User: My target is a putative transcriptional regulator from Gammaproteobacteria: MSWDALRHCHSVYIFGVGSSGITALDMKHKLMRIGLRGDAVSNNHFMYMQATLLKAGDVAMGVSHSGTSPETVHSLRLARQAGATTVAITHNLGSPLCEEGRFFA

The starting nanobody is: QVQLVESGGGLVQAGGSLRLSCAASGYISSIKAEGWYRQAPGKERELVAGIDVRSGSTYYADSVKGRFTISRDNAKNTVYLQMNSLKPEDTAVYYCAAFVGDYGPRLYWGQGTQVTVSS

Modelled complex:
């Protein structure tokens, strides 16, 4: 999925903890340069609070190198259950994160 | 059960300041984080600011960074939102919310307080 393909969604939220939180912030800044609404969130409780407000037309991206970070996996699950399109950004296709979102290398 | 009561809303001119308060009562030991959401007419409710009860870590939406400050008085179980340099775009009903639990949506909401910023 290209960054330009995301321009038609309502909003994009990027979730990640630790070093993946830095990656999420970098992605937010890239999205802002092409005019997308959204945010990067790296505290588990704030990720859960944000995920529960999403709906169809929103995109949630979960960033986890291992794909096993439980905070990020659960945030993506909450976003998917709320109706958002979910994307998994990880090095590990077989990971729990890819069960909650479409893999994107 | 958790009950949340907001106060401090009102009418203010652009550039002005307001301080919102949210007092929590009930089973408050279960609260993991608190936050302020807002909803303008015809718009979606958005998370504006959050505070983690244990760590003190804070979150701000980009639209309010540098202007709004969230803080918590743990002894009073009260969270505050200091809103400075207010803009007409900040006009909304502001809701206090408390997150309880590690998984699943366990949000308790206050009744909301109106903030109106005139130009």
């Amino acid at each position: 999925m290209s960054w330009d393909a995301l321009r038609h969604c309502h909003s994009v939220y990027i979730f990640g903890v630790g070093s993946s939180g830095i990656t999420a912030l970098d992605m937010k800044h890239k999205l802002m340069r092409i005019g997308l609404r959204g945010d990067a969130v790296s505290n588990n409780h704030f990720m859960y609070m944000q995920a529960t407000l999403l709906k169809a037309g929103d995109v949630a991206m979960g960033v986890s190198h291992s794909g096993t970070s439980p905070e990020t996996v659960h945030s993506l699950r909450l976003a998917r259950q709320a109706g958002a399109t979910t994307v998994a950004i990880t090095h590990n296709l077989g990971s729990p994160l890819c069960e909650e979102g479409r893999f994107f290398a | 059960q958790v009950q949340l009561v907001e106060s401090g809303g009102g009418l203010v001119q652009a550039g002005g300041s307001l301080r919102l308060s949210c007092a929590a009562s009930g089973y408050i030991s279960s609260i993991k984080a608190e936050g302020w959401y807002r909803q303008a007419p015809g718009k979606e409710r958005e998370l504006v600011a959050g505070i983690d009860v244990r760590s003190g870590s804070t979150y701000y939406a980009d639209s309010v960074k540098g202007r709004f400050t969230i803080s918590r008085d743990n002894a009073k179980n009260t969270v505050y939102l200091q809103m400075n340099s207010l803009k007409p775009e900040d006009t909304a009903v502001y809701y206090c919310a408390a997150f309880v639990g590690d998984y699943g949506p366990r949000l308790y909401w206050g009744q909301g307080t109106q903030v109106t910023v005139s130009s």

How does it sit?

Advisor: Mostly against a target helix. Binder K32, A33 and D52 meet target H45, binder Y37 and L47 cover target M49, and binder F99 spans target H45, Y48 and M49. Numbering is sequential along each chain, not an antibody scheme. All structures and outcomes here are computed, with nothing measured in a lab.

User: What happens with S to D at position 57 and D to F at position 102?

Advisor: Binder S57 grazes target N43 and F46, and binder D102 grazes target H45 and Y48. The mutant is a better predicted binder and becomes the working design. Its D57 hydrogen-bonds to target N43, a plausible contributor, while its F102 makes no lasting contact.

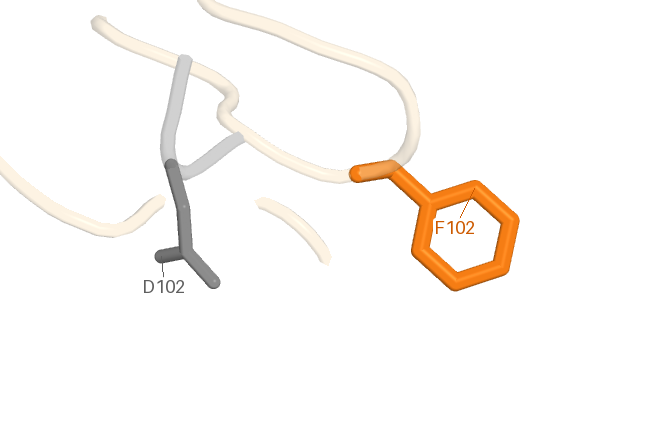
D to F at position 102, with the old binder overlaid on the new pose (old side chain gray, new orange, target residues blue, though none is close enough here). Throughout, dashed lines are the polar contacts of just the one model drawn; a bond that most other predictions lack is treated as absent in the text.

User: And D to S at position 52 with Y to F at position 59?

Advisor: Binder D52 hydrogen-bonds to target N43 and H45, and binder Y59 to target D39. This pair is predicted to be harmful. The bonds to target N43 and D39 disappear, suggesting that the carboxylate, the hydroxyl or both matter.

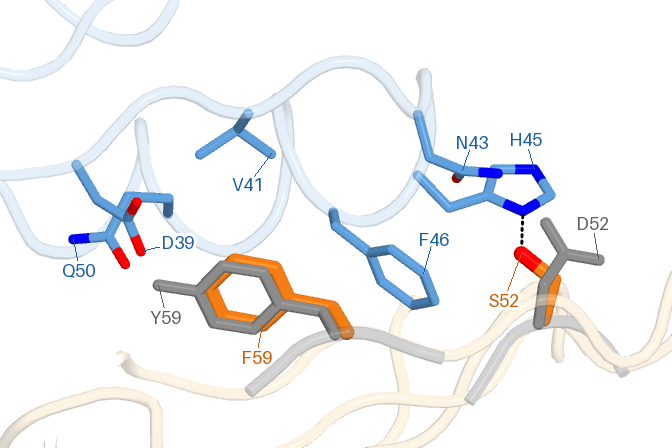
Replacements at positions 52 and 59, near target D39, N43, H45 and F46.

User: What about I to W at position 51 and T to I at position 58?

Advisor: Both old residues only brush target F46. The calculation favors this mutant, so it carries forward. The new ones still just brush it, but binder D52 now packs against target H45 and F46, perhaps because its loop settles differently.

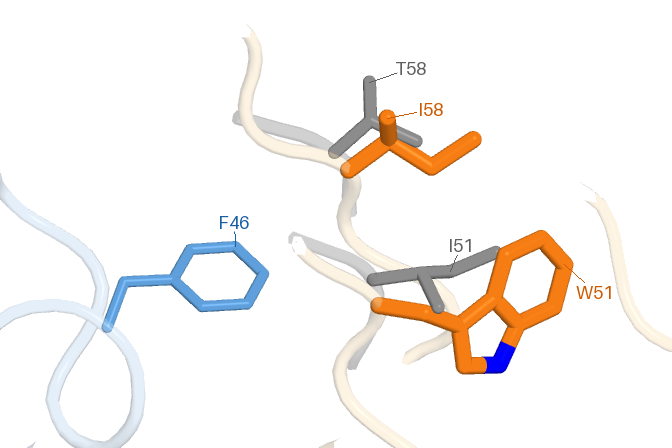
Replacements at positions 51 and 58, beside target F46.

User: D to G at position 52, plus R to S at position 106?

Advisor: Binder D52 engages target N43, H45 and F46, and binder R106 rests on target L78. A much weaker binder is expected. Only glancing contacts remain at both positions, probably because the new residues are too short.

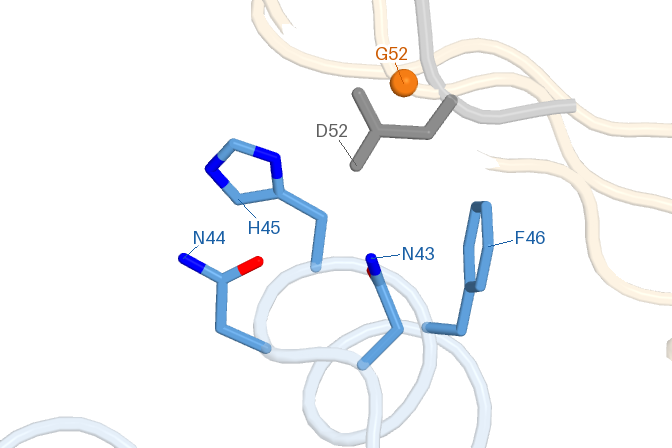
D to G at position 52, with target N43, H45 and F46.

User: How about R to K at position 54, V to T at position 100 and G to L at position 101?

Advisor: None of the old residues touches the target steadily. The set is predicted to be helpful and joins the working design. Binder L101 now lies against target Y48, and binder L107 against target M49 and L53. This hydrophobic cover may outweigh contacts lost elsewhere.

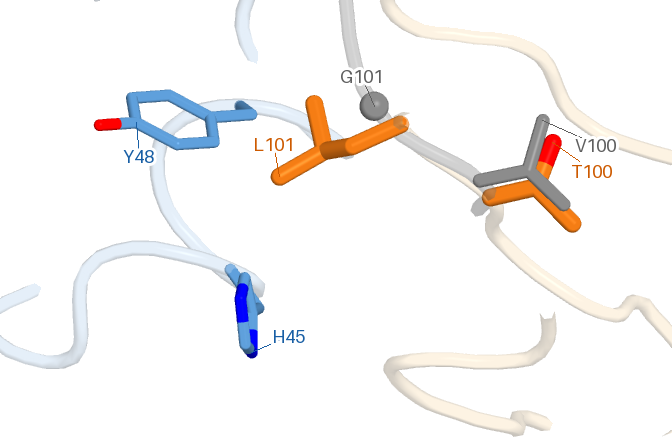
Replacements at positions 100 and 101, near target H45 and Y48.

User: D to L at position 52 and I to R at position 58?

Advisor: Binder D52 bonds to target N43 and H45, while binder I58 skims target F46. The calculation strongly disfavors this mutant and finds no reliable pose. Leucine cannot form those hydrogen bonds, which may contribute.

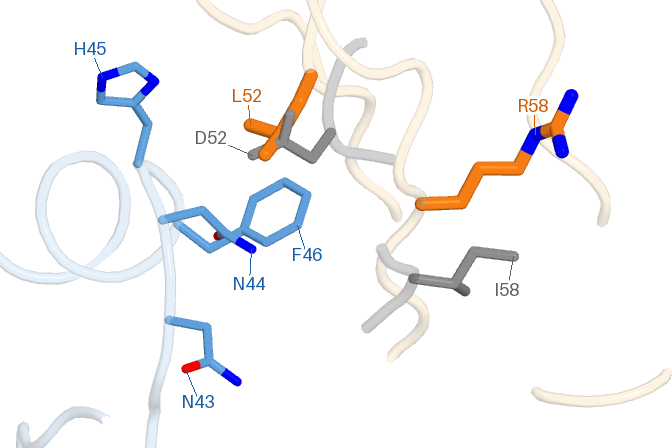
Replacements at positions 52 and 58, with target N43, H45 and F46.

User: What do E to D at position 34 and F to D at position 102 do?

Advisor: Neither old residue has a stable target contact. The mutant is expected to be a stronger binder, and both replacements stay. Binder D34 grazes target M49, and binder Y59 gains a hydrogen bond to target Q50. Direct contacts hardly explain the gain.

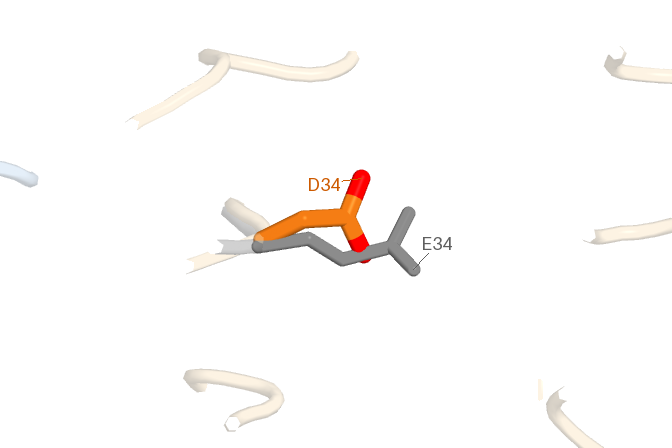
E to D at position 34, with no target residue close enough to draw.

User: G to F at position 50, D to I at position 52 and P to T at position 105?

Advisor: Binder G50 skims target F46, binder D52 bonds to target N43 and H45, and binder P105 rests on target T52 and L78. This is a far poorer predicted binder, without a dependable pose. Crowding and lost hydrogen bonds are both possible causes.

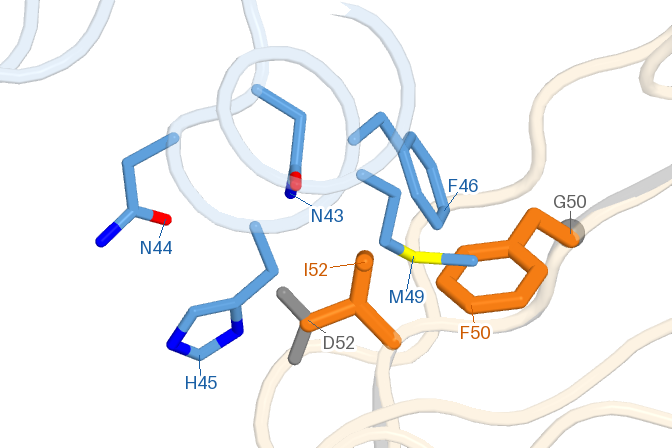
Replacements at positions 50 and 52, overlaid on the earlier pose near target N43, H45 and F46.

User: And D to K at position 52 with S to N at position 55?

Advisor: Target N43 bonds to binder D52 and lightly touches binder S55. The pair is predicted to be very harmful, and no convincing pose emerges. A long, positive lysine probably suits the aspartate's site poorly.

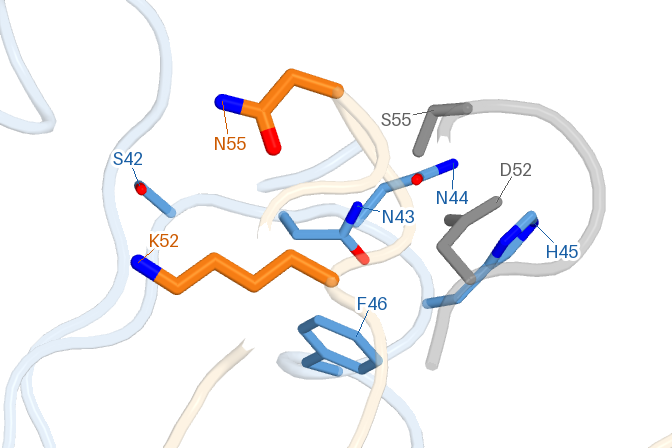
Replacements at positions 52 and 55, overlaid on the earlier pose near target N43 and H45.

User: What about I to T at position 58 and L to G at position 101?

Advisor: Binder I58 brushes target F46, and binder L101 covers target Y48. A weaker binder is expected. Threonine keeps the light touch, but glycine loses its contact and binder L107 leaves target M49, so reduced hydrophobic packing is a likely cause.

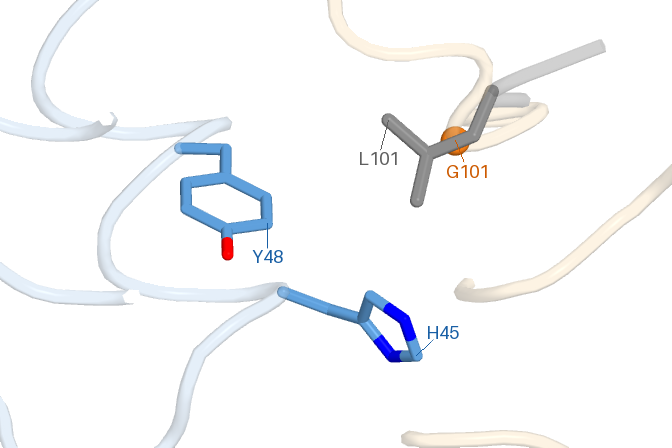
L to G at position 101, with target H45 and Y48.

User: D to M at position 34, I to T at position 58 and F to L at position 99?

Advisor: Binder D34 and I58 graze target M49 and F46 respectively, and binder F99 spans target H45, Y48 and M49. The set is predicted to be harmless but no gain, so the working design stands. Leucine reaches the same residues, suggesting that a ring is optional there.

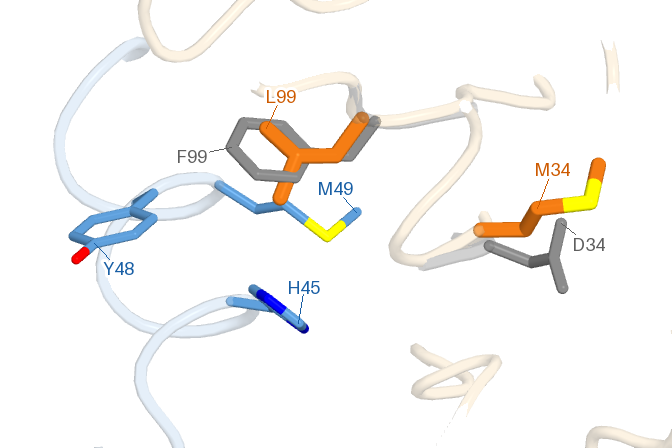
Replacements at positions 34 and 99, near target H45, Y48 and M49.

User: How about Y to G at position 59, P to V at position 105 and L to H at position 107?

Advisor: In that order, the old residues contact target D39, F46 and Q50; T52 and L78; and M49 and L53. The mutant is heavily disfavored by the calculation. The pose shifts, with valine reaching target H74 and R77 and histidine moving to target T52. Losing the tyrosine and leucine contacts may unseat the binder.

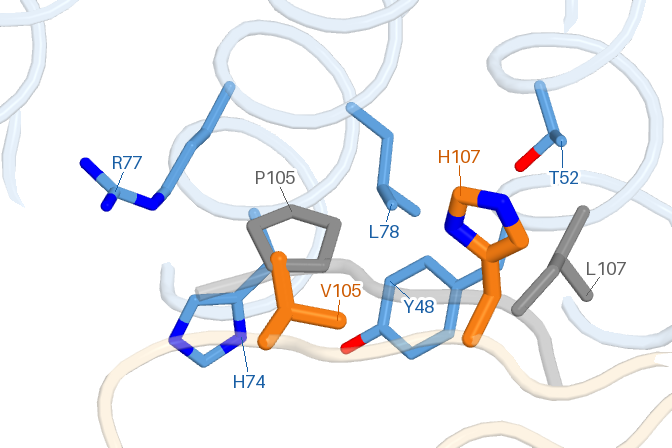
Replacements at positions 105 and 107 near target T52, H74 and L78, with the old binder overlaid on the new pose.

User: L to F at position 101, P to D at position 105 and L to I at position 107?

Advisor: The old residues cover target Y48, M49, T52, L53 and L78. The result is a much poorer predicted binder. Phenylalanine keeps target Y48, but aspartate turns to bond with target H74 and isoleucine shifts to target T52, probably leaving the hydrophobic patch less covered.

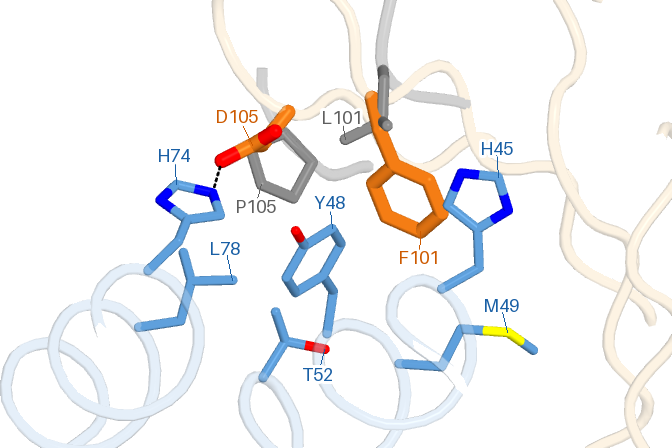
Replacements at positions 101 and 105, with target Y48, T52, H74 and L78.

User: A to F at position 33 and D to S at position 57?

Advisor: Binder A33 sits close to target H45, F46 and M49, and binder D57 bonds to target N43. These replacements are predicted to be very harmful, leaving no trustworthy pose. The starting design docks with that serine, so crowding by phenylalanine is a reasonable suspicion.

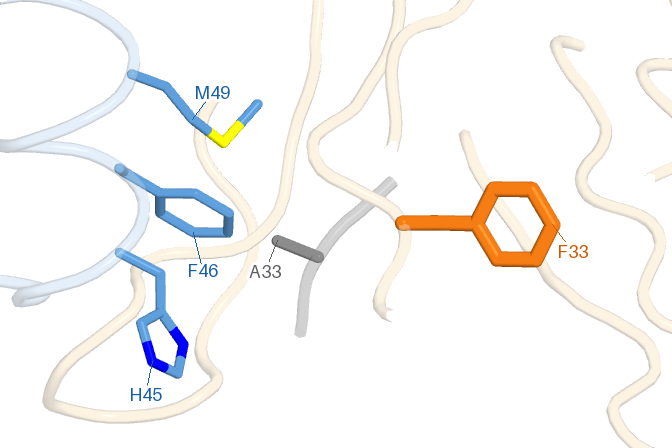
A to F at position 33, overlaid on the earlier pose near target H45, F46 and M49.

User: What of D to H at position 52, D to H at position 57 and Y to Q at position 59?

Advisor: Both aspartates bond to target N43, and the tyrosine to target D39 and Q50. Far weaker binding is expected. All the new residues pack against target F46, and glutamine bonds to the backbone of target A40, apparently a poor exchange for those lost bonds.

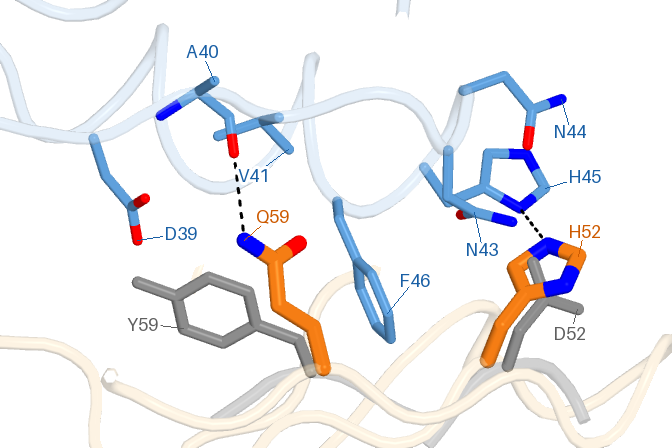
Replacements at positions 52 and 59, with target D39, A40, N43 and F46.

User: D to S at position 52 with F to V at position 99?

Advisor: Binder D52 bonds to target N43 and H45, and binder F99 covers target H45, Y48 and M49. The calculation strongly disfavors the pair. Serine loses target N43 and valine reaches only target M49, so both may be too short.

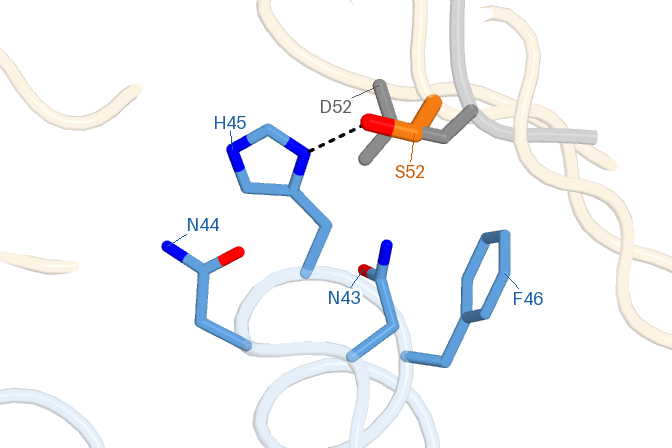
D to S at position 52, beside target N43, H45 and F46.

User: And G to Q at position 50 with P to L at position 105?

Advisor: Binder G50 skims target F46, and binder P105 lies on target T52 and L78. This is a far poorer predicted binder, with no settled pose. Either larger side chain might obstruct docking.

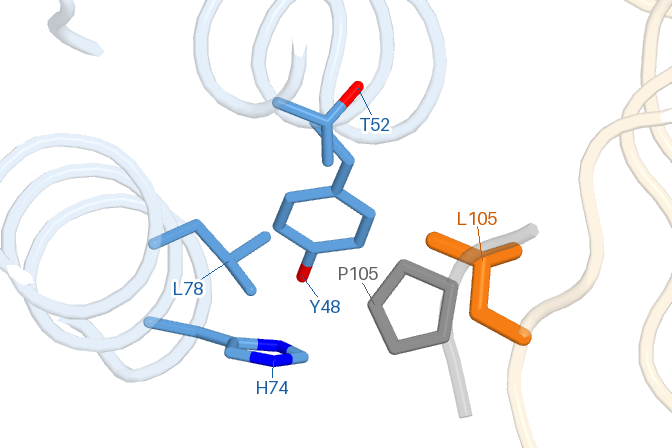
P to L at position 105, overlaid on the earlier pose near target T52 and L78.

User: K to S at position 32, G to F at position 50 and L to F at position 101?

Advisor: The old residues touch target H45, F46 (lightly) and Y48 respectively. The set is predicted to be very harmful. No reliable pose remains, as in the other mutants enlarging binder G50, which hints at little room there.

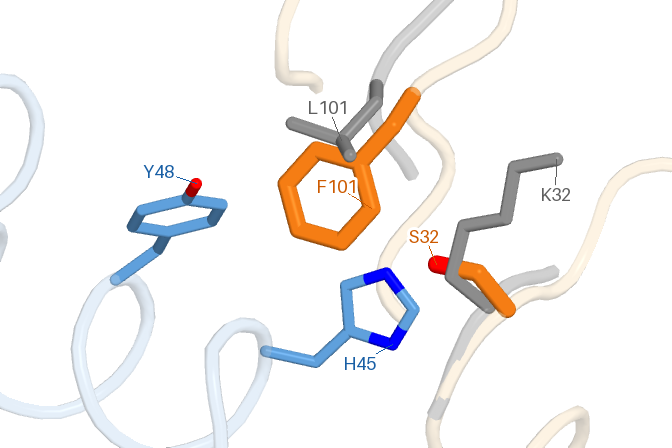
Replacements at positions 32 and 101, overlaid on the earlier pose near target H45 and Y48.

User: What about G to F at position 35 and D to T at position 57?

Advisor: Binder G35 grazes target M49, and binder D57 bonds to target N43. The mutant is expected to be a much weaker binder and has no clear pose. Added bulk or the missing carboxylate could be responsible.

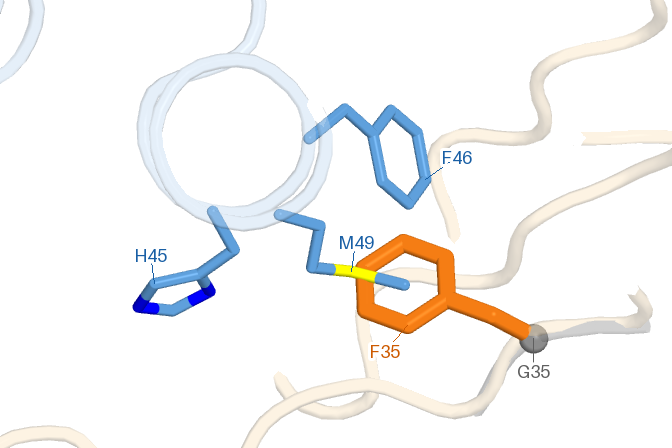
G to F at position 35, overlaid on the earlier pose near target H45, F46 and M49.

User: Which design comes out best?

Advisor: The working design, a far better predicted binder than the start, carries D34, W51, K54, D57, I58, T100 and L101: QVQLVESGGGLVQAGGSLRLSCAASGYISSIKADGWYRQAPGKERELVAGWDVKSGDIYYADSVKGRFTISRDNAKNTVYLQMNSLKPEDTAVYYCAAFTLDYGPRLYWGQGTQVTVSS

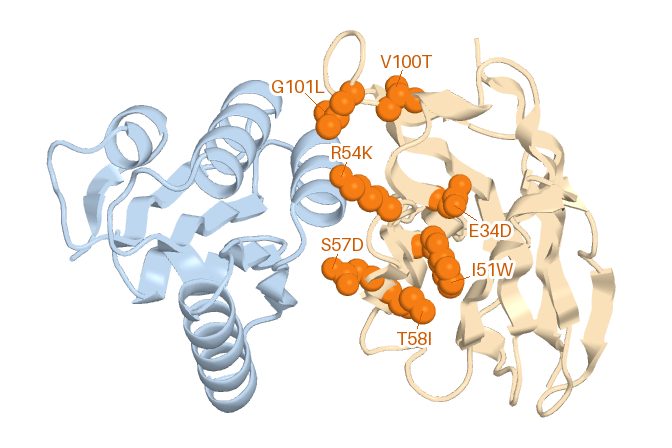
The final complex, target pale blue and binder pale orange, with side chains that differ from the start as orange spheres.

User: So what does this target want?

Advisor: The predictions favor short carboxylates at binder positions 52 and 57, facing target N43 and H45, and binder Y59, with its ring on target F46 and hydrogen bonds to target D39 and Q50. They also favor hydrophobic cover over target Y48, M49, L53 and L78, supplied by binder Y37, L47, F or L at 99, L101, P105 and L107.

They disfavor replacing binder D52, disturbing that cover, or adding bulk at binder positions 33, 35 and 50. Every mutant combines replacements, so these single-position preferences remain inferences.